# Fitting a nanobody to an AbiV family protein

The target, an AbiV family abortive infection protein from Gammaproteobacteria, presents a mostly helical site where phenylalanines and leucines lie among charged side chains. A binder must cover the oily surface without leaving nearby polar groups stripped of water and unpaired.

Target sequence: MQKFNDAIYILDGLAGDLIGSVLLLKETRRNNLLDNTAIQHKHIFRLCFTSVFMNCSKYVEFCDKYGKLLKDEVPELSQLQNKFKEEIKSRGIISFRNDYIGHIHSKKMGRPLSNTETQDKLESCIGGDDSLPFLNWIYPDESDLVSKDNYLVGVIELLHRALQIKL

Starting nanobody: QWQLVESGGGLVQAGGSLRLSCTASGFTLSGRLMGWYRQTAGNEREWVALILFTTIIGYADSVKGRFTISRDNAKNTVYLQMNSLKPEDTAVYYCTASDIFDEDDDEGNYWGQGTPVTVSS

In silico complex, binder last:
């Protein structure tokens, strides 16, 4: 009971943060919250990608901590859940979060990794020089027309709904 | 060894168009935040446009709808297409490169030497 409610709560937060971050990245030119400064644009881009990578990493942590619950209660989604977990891991997103967060937040006397090294790792997480396939893999345009098992937020919503039905 | 070189500046009549190019050597543009700034005599540099990857773009209000930033990572080049040019667009245009995760770099770590653009009335 409590573990079901905790899982539902976590999935809700993951979906919300991923949707918000992806939508802002896709609509930065048209967003009235971004004024005429490069600094604000740069900060919003950084915050949104940081949120995406952290929430992808939290999805993997959720799968690890709640794996038994999901296998026992929603076994029909186990392969789908694991497919997305492994994709996040294969992109190097967890390693990038760990290395970048440690590097960024532990700066001062430490020095950053070279700009080239950091950017190469970012491109690897994205899967190339076009971010749109990656962002659509998380939350596509016209998501109502895309099967939920084809994008990360869709899978999170399937898991969320399946647990809610069993409350 | 890291270098940004702008080209394509020149003299153009008001209402005309010009395409600026910025080519990087010694590093790749992929994953970097690329930008264009401009500067008129006696004033601070003014932001014009930013691009991250191929599709995440921001523009200053003064150029929205008239200027288009794009990039070609195979040529290691970023472009600024300037349409409907006005005399107030007269400036030296600079290309920049930065890392979005570098908290100490608000405008850019790397700058080109600039390409002058003059829009005559």
């Amino acid at each position: 009971m409590q573990k079901f409610n905790d899982a539902i709560y976590i999935l809700d937060g993951l979906a919300g943060d991923l949707i918000g971050s992806v939508l802002l990245l896709k609509e930065t030119r048209r967003n009235n919250l971004l004024d005429n400064t490069a600094i604000q644009h740069k900060h919003i881009f950084r915050l949104c990608f940081t949120s995406v990578f952290m929430n992808c990493s939290k999805y993997v942590e959720f799968c690890d901590k709640y794996g038994k619950l999901l296998k026992d209660e929603v076994p029909e989604l186990s392969q789908l859940q694991n497919k997305f977990k492994e994709e996040i891991k294969s992109r190097g997103i967890i390693s990038f979060r760990n290395d970048y967060i440690g590097h960024i937040h532990s700066k001062k006397m430490g020095r950053p990794l070279s700009n080239t090294e950091t950017q190469d790792k970012l491109e690897s997480c994205i899967g190339g020089d076009d971010s749109l396939p990656f962002l659509n893999w998380i939350y596509p345009d016209e998501s109502d027309l895309v099967s939920k098992d084809n994008y990360l937020v869709g899978v999170i919503e399937l898991l969320h709904r399946a647990l809610q039905i069993k409350l | 060894q890291w270098q940004l070189v702008e080209s394509g500046g020149g003299l153009v009549q008001a209402g005309g168009s010009l395409r600026l190019s910025c080519t990087a050597s010694g590093f790749t543009l992929s994953g970097r935040l690329m930008g264009w700034y401009r500067q008129t005599a006696g004033n601070e540099r003014e932001w014009v446009a930013l691009i991250l990857f191929t599709t995440i773009i921001g523009y200053a209000d003064s150029v929205k709808g008239r200027f288009t930033i794009s990039r070609d990572n195979a040529k290691n080049t970023v472009y600024l297409q300037m349409n409907s040019l006005k005399p107030e667009d007269t400036a030296v245009y600079y290309c920049t490169a930065s890392d979005i995760f570098d908290e100490d770099d608000d405008e850019g770590n790397y700058w080109g030497q600039g390409t002058p653009v003059t829009v005559s009335s």

Every structure and binding outcome here comes from computation rather than experiment. Residues are numbered sequentially along each chain, not by an antibody scheme. Each design is compared with the parent sequence, the best one so far.

## 1. I56M

Binder Ile56, in CDR2, rests against target Leu25, Phe45 and Phe49. Our model estimates that I56M boosts binding, so it enters the parent sequence. Met56 loses Phe49, but binder Leu50 gains target His41 and Phe45, and binder Thr54 forms a backbone hydrogen bond with target Asp129. An unbranched side chain may let its neighbours settle closer.

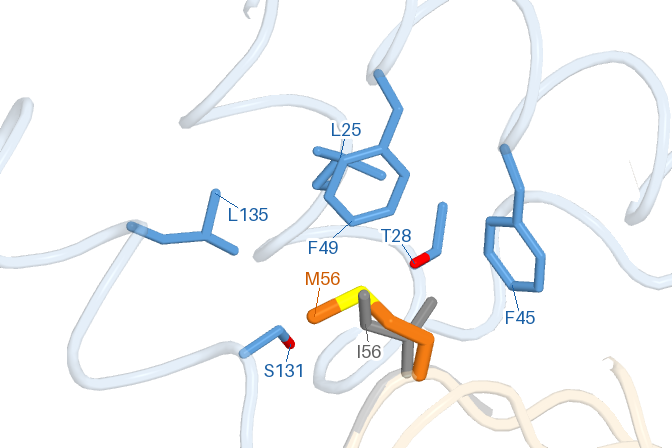
I56M, with the old side chain gray, the new one orange, and target residues, including Leu25, Phe45 and Phe49, blue. In every panel, a dashed line is a polar contact in that particular model; some don't hold up in repeat predictions, and the text doesn't count them.

## 2. S30D, L50V, D105Y

Binder Ser30 hydrogen-bonds to target Glu123, Leu50 touches target Ala38, His41 and Phe45, and Asp105 has a backbone hydrogen bond with target Lys42. After S30D, L50V and D105Y, the binder is predicted to bind more loosely. Asp30 puts like charges together, the shorter Val50 misses Phe45, and Tyr105 trades Lys42 for target His43. Any of these could contribute.

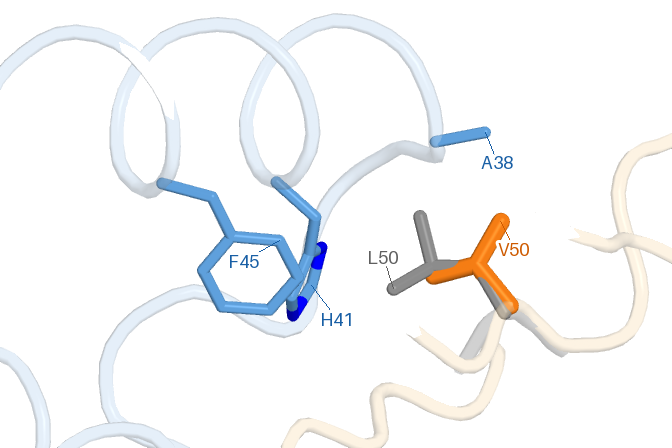
L50V beside target Ala38, His41 and Phe45.

## 3. S30Y, L33F, T55G

Binder Ser30 bonds to target Glu123, Leu33 lies against target Lys42 and Phe45, and Thr55 meets target Ser131 and Leu132. Variant S30Y/L33F/T55G is predicted to be a severely compromised binder. No reliable pose emerges, so crowding in CDR1 and a floppier CDR2 remain guesses.

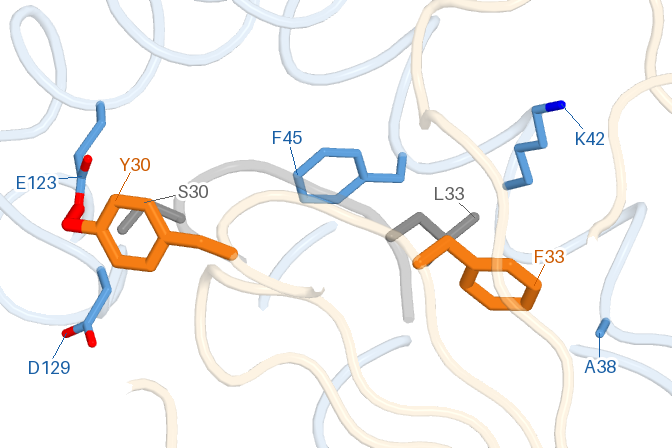
S30Y and L33F with target Lys42, Phe45 and Glu123.

## 4. D106I

Binder Asp106, in CDR3, touches target Ile39. The computed outcome of D106I is essentially no change. Ile106 keeps that contact, and binder Glu103 gains a salt bridge with target Arg46. The position may be too exposed to reward a hydrophobic side chain, and Asp106 stays.

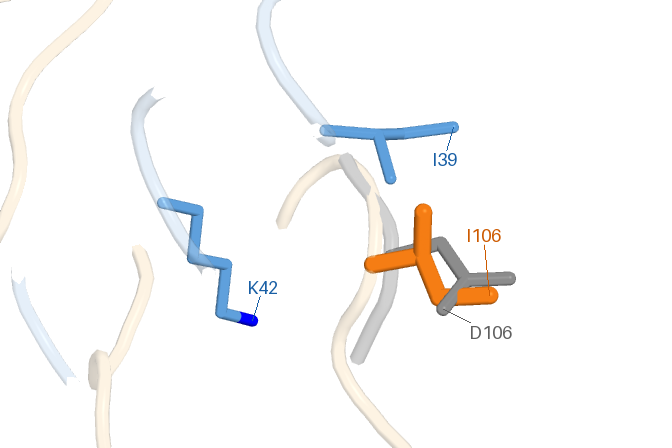
D106I near target Ile39 and Lys42.

## 5. D106W

D106W replaces the same aspartate, beside target Ile39, with a large aromatic. Our model estimates that binding hardly changes. Trp106 only grazes target Ile39 and Lys42, so its extra surface probably goes unused.

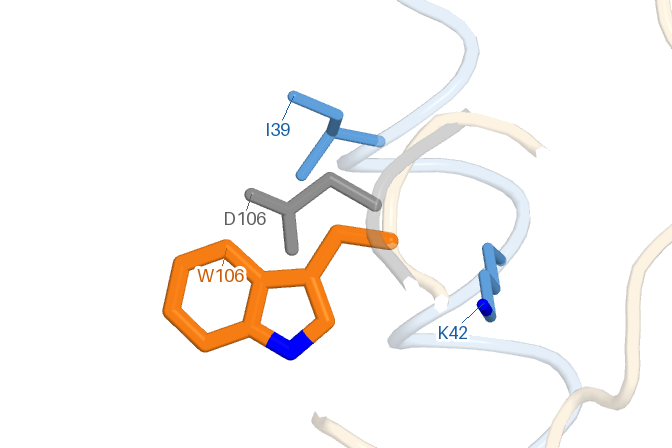
D106W near target Ile39 and Lys42.

## 6. R32K, F53R, Y110N

Binder Arg32 touches target Gln119, while binder Phe53 nestles among target Phe49, Leu122, Ile126, Asp129 and Ser131. Binder Tyr110 has no persistent partner. After R32K, F53R and Y110N, the binder is expected to bind far more loosely. It cannot be placed with confidence. Charge in a largely oily pocket is a plausible cause, though this design does not isolate it.

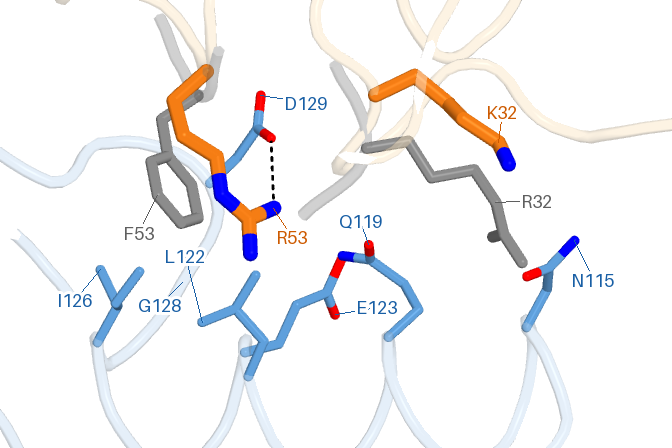
F53R and R32K with target Gln119, Leu122 and Ile126.

## 7. D99T

Binder Asp99, in CDR3, hydrogen-bonds to target Gln119. Variant D99T is modelled as roughly equivalent to the parent sequence and is not kept. The pose shifts: Thr99 touches Gln119, which now bonds to the backbones of binder Gly31 and Ile100, while binder Leu33 and Leu52 lose target Phe45 and Phe49, respectively. Gains and losses appear to cancel.

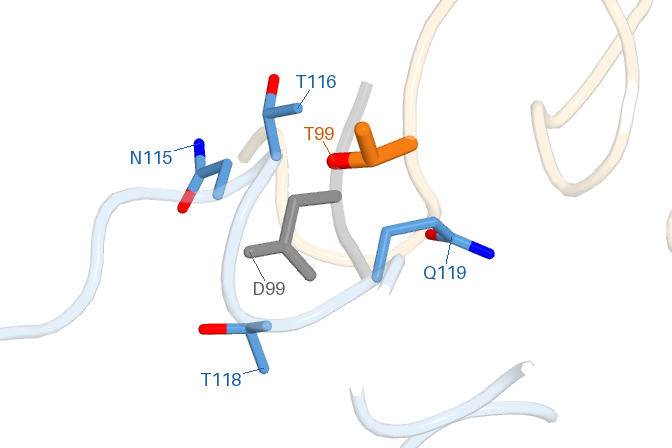
D99T near target Asn115, Thr116 and Gln119.

## 8. L52F

Binder Leu52, in CDR2, sits against target Phe45 and Phe49. The predicted outcome of L52F is no appreciable change. Phe52 also reaches target Leu122, but binder Phe53 loses Phe49. The adjacent rings may compete for one surface, and Leu52 stays.

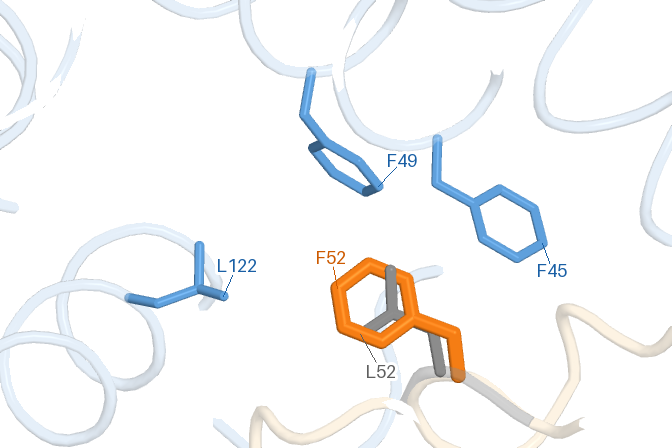
L52F with target Phe45, Phe49 and Leu122.

## 9. R32Y, D99S, I100Y

Binder Arg32 and Asp99 contact target Gln119, while Ile100 touches target Phe45 and makes a backbone hydrogen bond with target Arg46. Our model estimates that R32Y, D99S and I100Y together greatly diminish binding. Tyr32 keeps Gln119, Ser99 barely reaches it, and Tyr100 lies against target Arg46, Phe49 and Leu122. Hydrogen bonds lost at binder positions 99 and 100 may leave CDR3 poorly anchored.

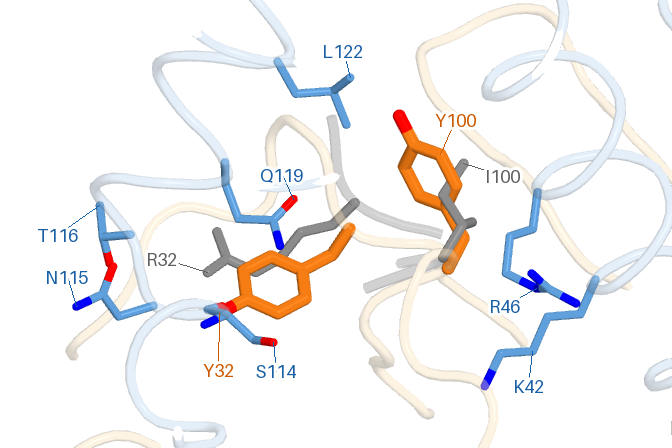
I100Y and R32Y with target Arg46, Gln119 and Leu122.

## 10. T28P

Binder Thr28, in CDR1, only brushes target Asp120. After T28P, the binder is predicted to bind much as before. Pro28 is just as marginal, skimming target Thr116, which suggests that this position contributes little. The mutation is dropped.

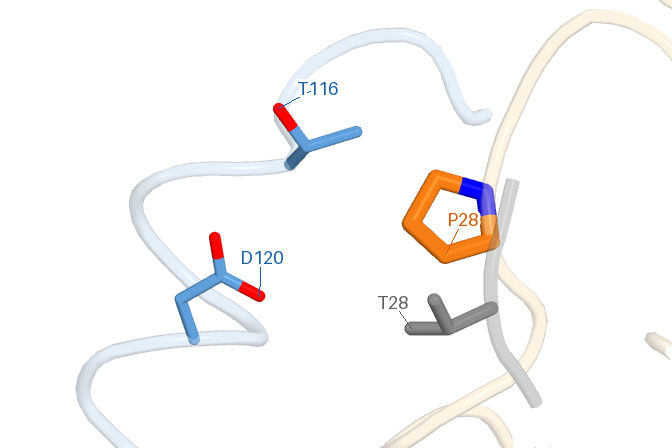
T28P near target Thr116 and Asp120.

## 11. T55N, D102N, D105W

Binder Thr55 bonds to target Ser131 and touches target Leu132, while Asp102 and Asp105 in CDR3 hold target Lys42 through backbone hydrogen bonds. Variant T55N/D102N/D105W behaves in the model as a compromised binder. Asn55 keeps Ser131 but loses Leu132, Asn102 turns to target Arg46 and Asn115, and Trp105 scarcely meets target His43. Releasing Lys42 may be part of the cost.

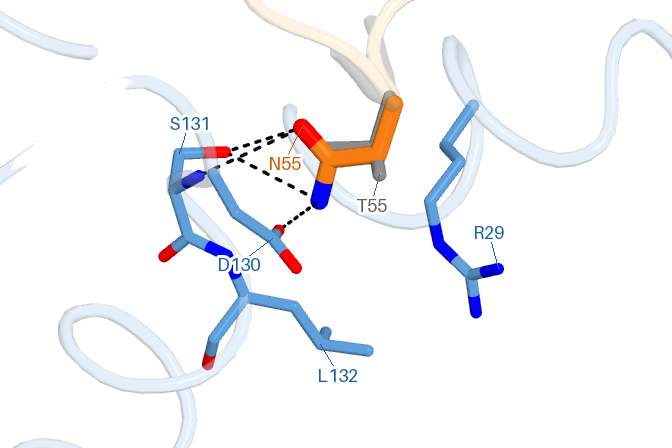
T55N beside target Asp130, Ser131 and Leu132.

## 12. T55I, Y59P, F101H

Binder Thr55 contacts target Ser131 and Leu132, binder Tyr59 has no stable contact, and binder Phe101 fits among target Arg46, Phe53, Phe96, Ile101 and Leu122. The predicted outcome of T55I, Y59P and F101H is a large loss. No trustworthy pose explains it, though histidine may be too polar for that pocket and proline could distort the backbone.

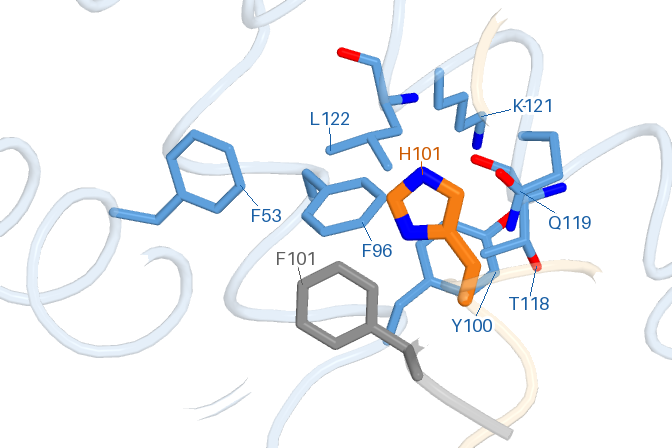
F101H laid onto the parent's pose, near target Phe53, Phe96 and Leu122.

## 13. S30Q, M56Y, I100Y

Binder Ser30 bonds to target Glu123, Met56 touches target Leu25 and Phe45, and Ile100 contacts target Phe45 and Arg46. Our model estimates that S30Q, M56Y and I100Y sharply diminish binding. The pose is too uncertain to interpret. I100Y also appears in design 9, making it suspect, but it is never tested alone.

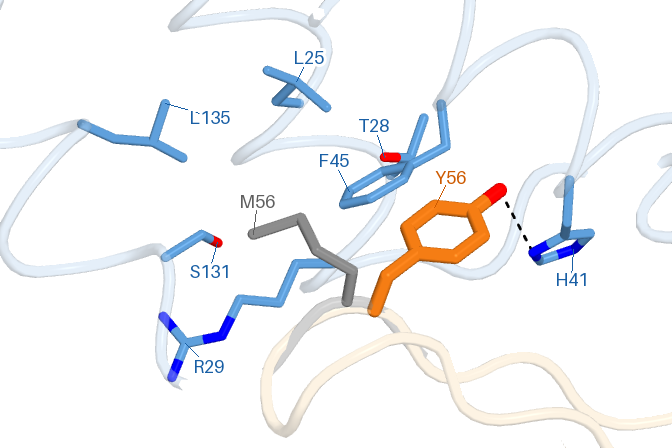
M56Y near target Leu25, Arg29 and Phe45.

## 14. F53R

F53R alone replaces the binder ring lying against target Phe49, Leu122 and Ile126. After this mutation, the binder is expected to bind far more loosely, and no dependable pose remains. This change could by itself account for design 6. Nearby acidic target residues apparently cannot compensate for swapping aromatic packing for a charge.

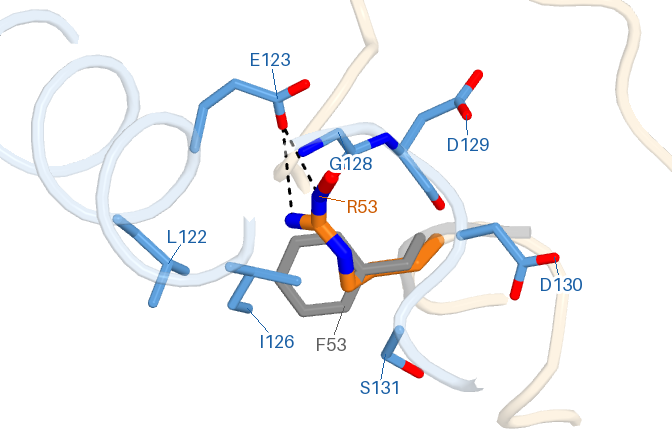
F53R with target Leu122, Glu123, Ile126 and Asp129.

## 15. M56F

Binder Met56 touches target Leu25 and Phe45. Variant M56F is predicted to be an improved binder and becomes the parent sequence. Phe56 keeps both partners and adds target Arg29 and Phe49, although binder Leu52 loses Phe49. The ring probably covers this hydrophobic patch more fully than methionine does.

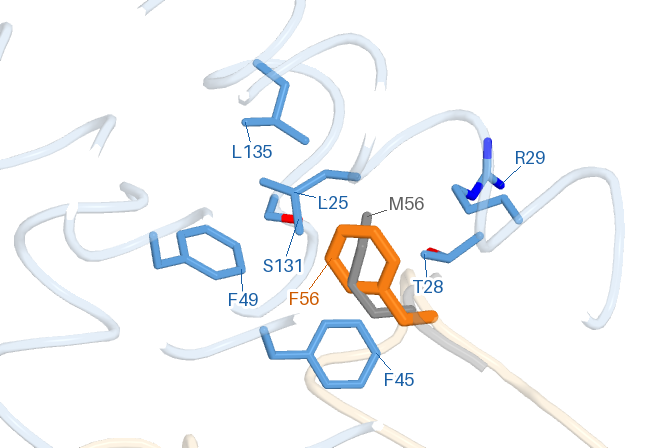
M56F among target Leu25, Arg29, Phe45 and Phe49.

## 16. T55S, F56L, E103P

Binder Thr55 contacts target Arg29, Asp130, Ser131 and Leu132. Binder Phe56 covers the patch just described, and Glu103 in CDR3 barely reaches target Arg46 and His105. The computed outcome of T55S, F56L and E103P is an improvement, and all three are carried forward.

Ser55 keeps Asp130 and Leu132, Leu56 keeps target Arg29, Phe45 and Phe49, and Pro103 meets target Ile104. Binder Leu52 regains Phe49, while binder Tyr59 and Asp99 gain backbone hydrogen bonds with target Asn36 and Lys42. Smaller side chains may ease CDR2 packing and proline may stiffen CDR3, but no single mutation can be credited.

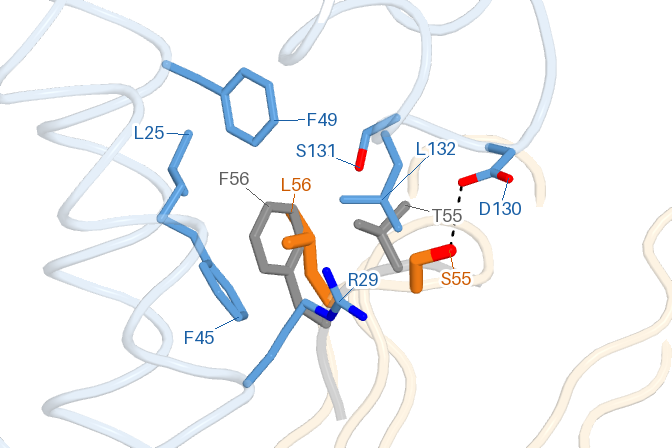
F56L and T55S with target Phe45, Phe49, Asp130 and Leu132.

## 17. S55R

Binder Ser55 hydrogen-bonds to target Asp130 and touches target Leu132. Our model estimates that S55R diminishes binding. Arg55 forms a salt bridge with Asp130, but binder Leu56 loses target Arg29. The ion pair may not repay the cost of ordering a long side chain and disturbing its neighbour.

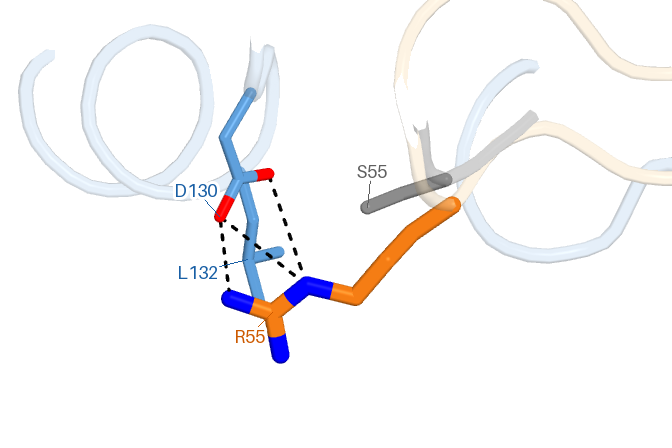
S55R beside target Asp130 and Leu132.

## What the target wants

Design 16 is the best overall, carrying T55S, I56L and E103P relative to the start. It is predicted to bind far better than the starting nanobody, with a confidently modelled interface.

Final sequence: QWQLVESGGGLVQAGGSLRLSCTASGFTLSGRLMGWYRQTAGNEREWVALILFTSLIGYADSVKGRFTISRDNAKNTVYLQMNSLKPEDTAVYYCTASDIFDPDDDEGNYWGQGTPVTVSS

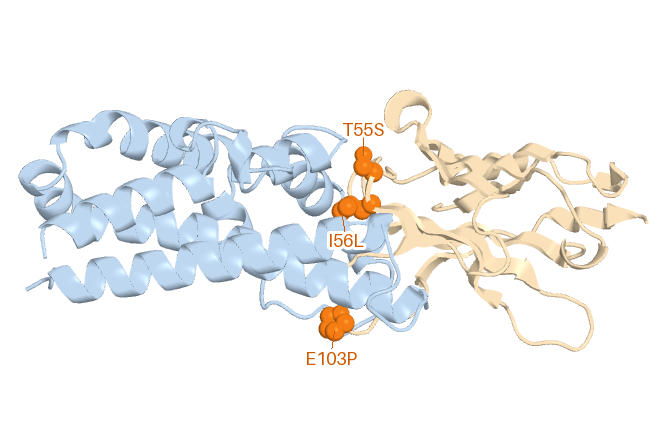
The final complex, with the target pale blue, the binder pale orange, and side chains that differ from the start as orange spheres.

The predictions favor a hydrophobic centre. Binder Leu33, Leu50, Leu52, Leu56 and Ile100 cover the patch formed by target Phe45 and Phe49, while binder Phe53 and Phe101 fill oily sites around target Leu122. Binder position 56 responds best to change, and appears to prefer nonpolar side chains without isoleucine's branch next to the backbone.

Around this centre, they favor small hydrogen-bonding residues at binder positions 30 and 55, facing target Glu123 and Asp130, and a CDR3 backbone that holds target Lys42 and Arg46. Proline fits at binder position 103, while the mutations tried at 28 and 106 bring no predicted gain.

They argue against arginine at binder position 53 or 55, even with acidic partners nearby. Less certainly, because the evidence comes from combined mutations, they disfavor a negative charge at 30, tyrosine at 100, histidine at 101 and bulky aromatics at 105.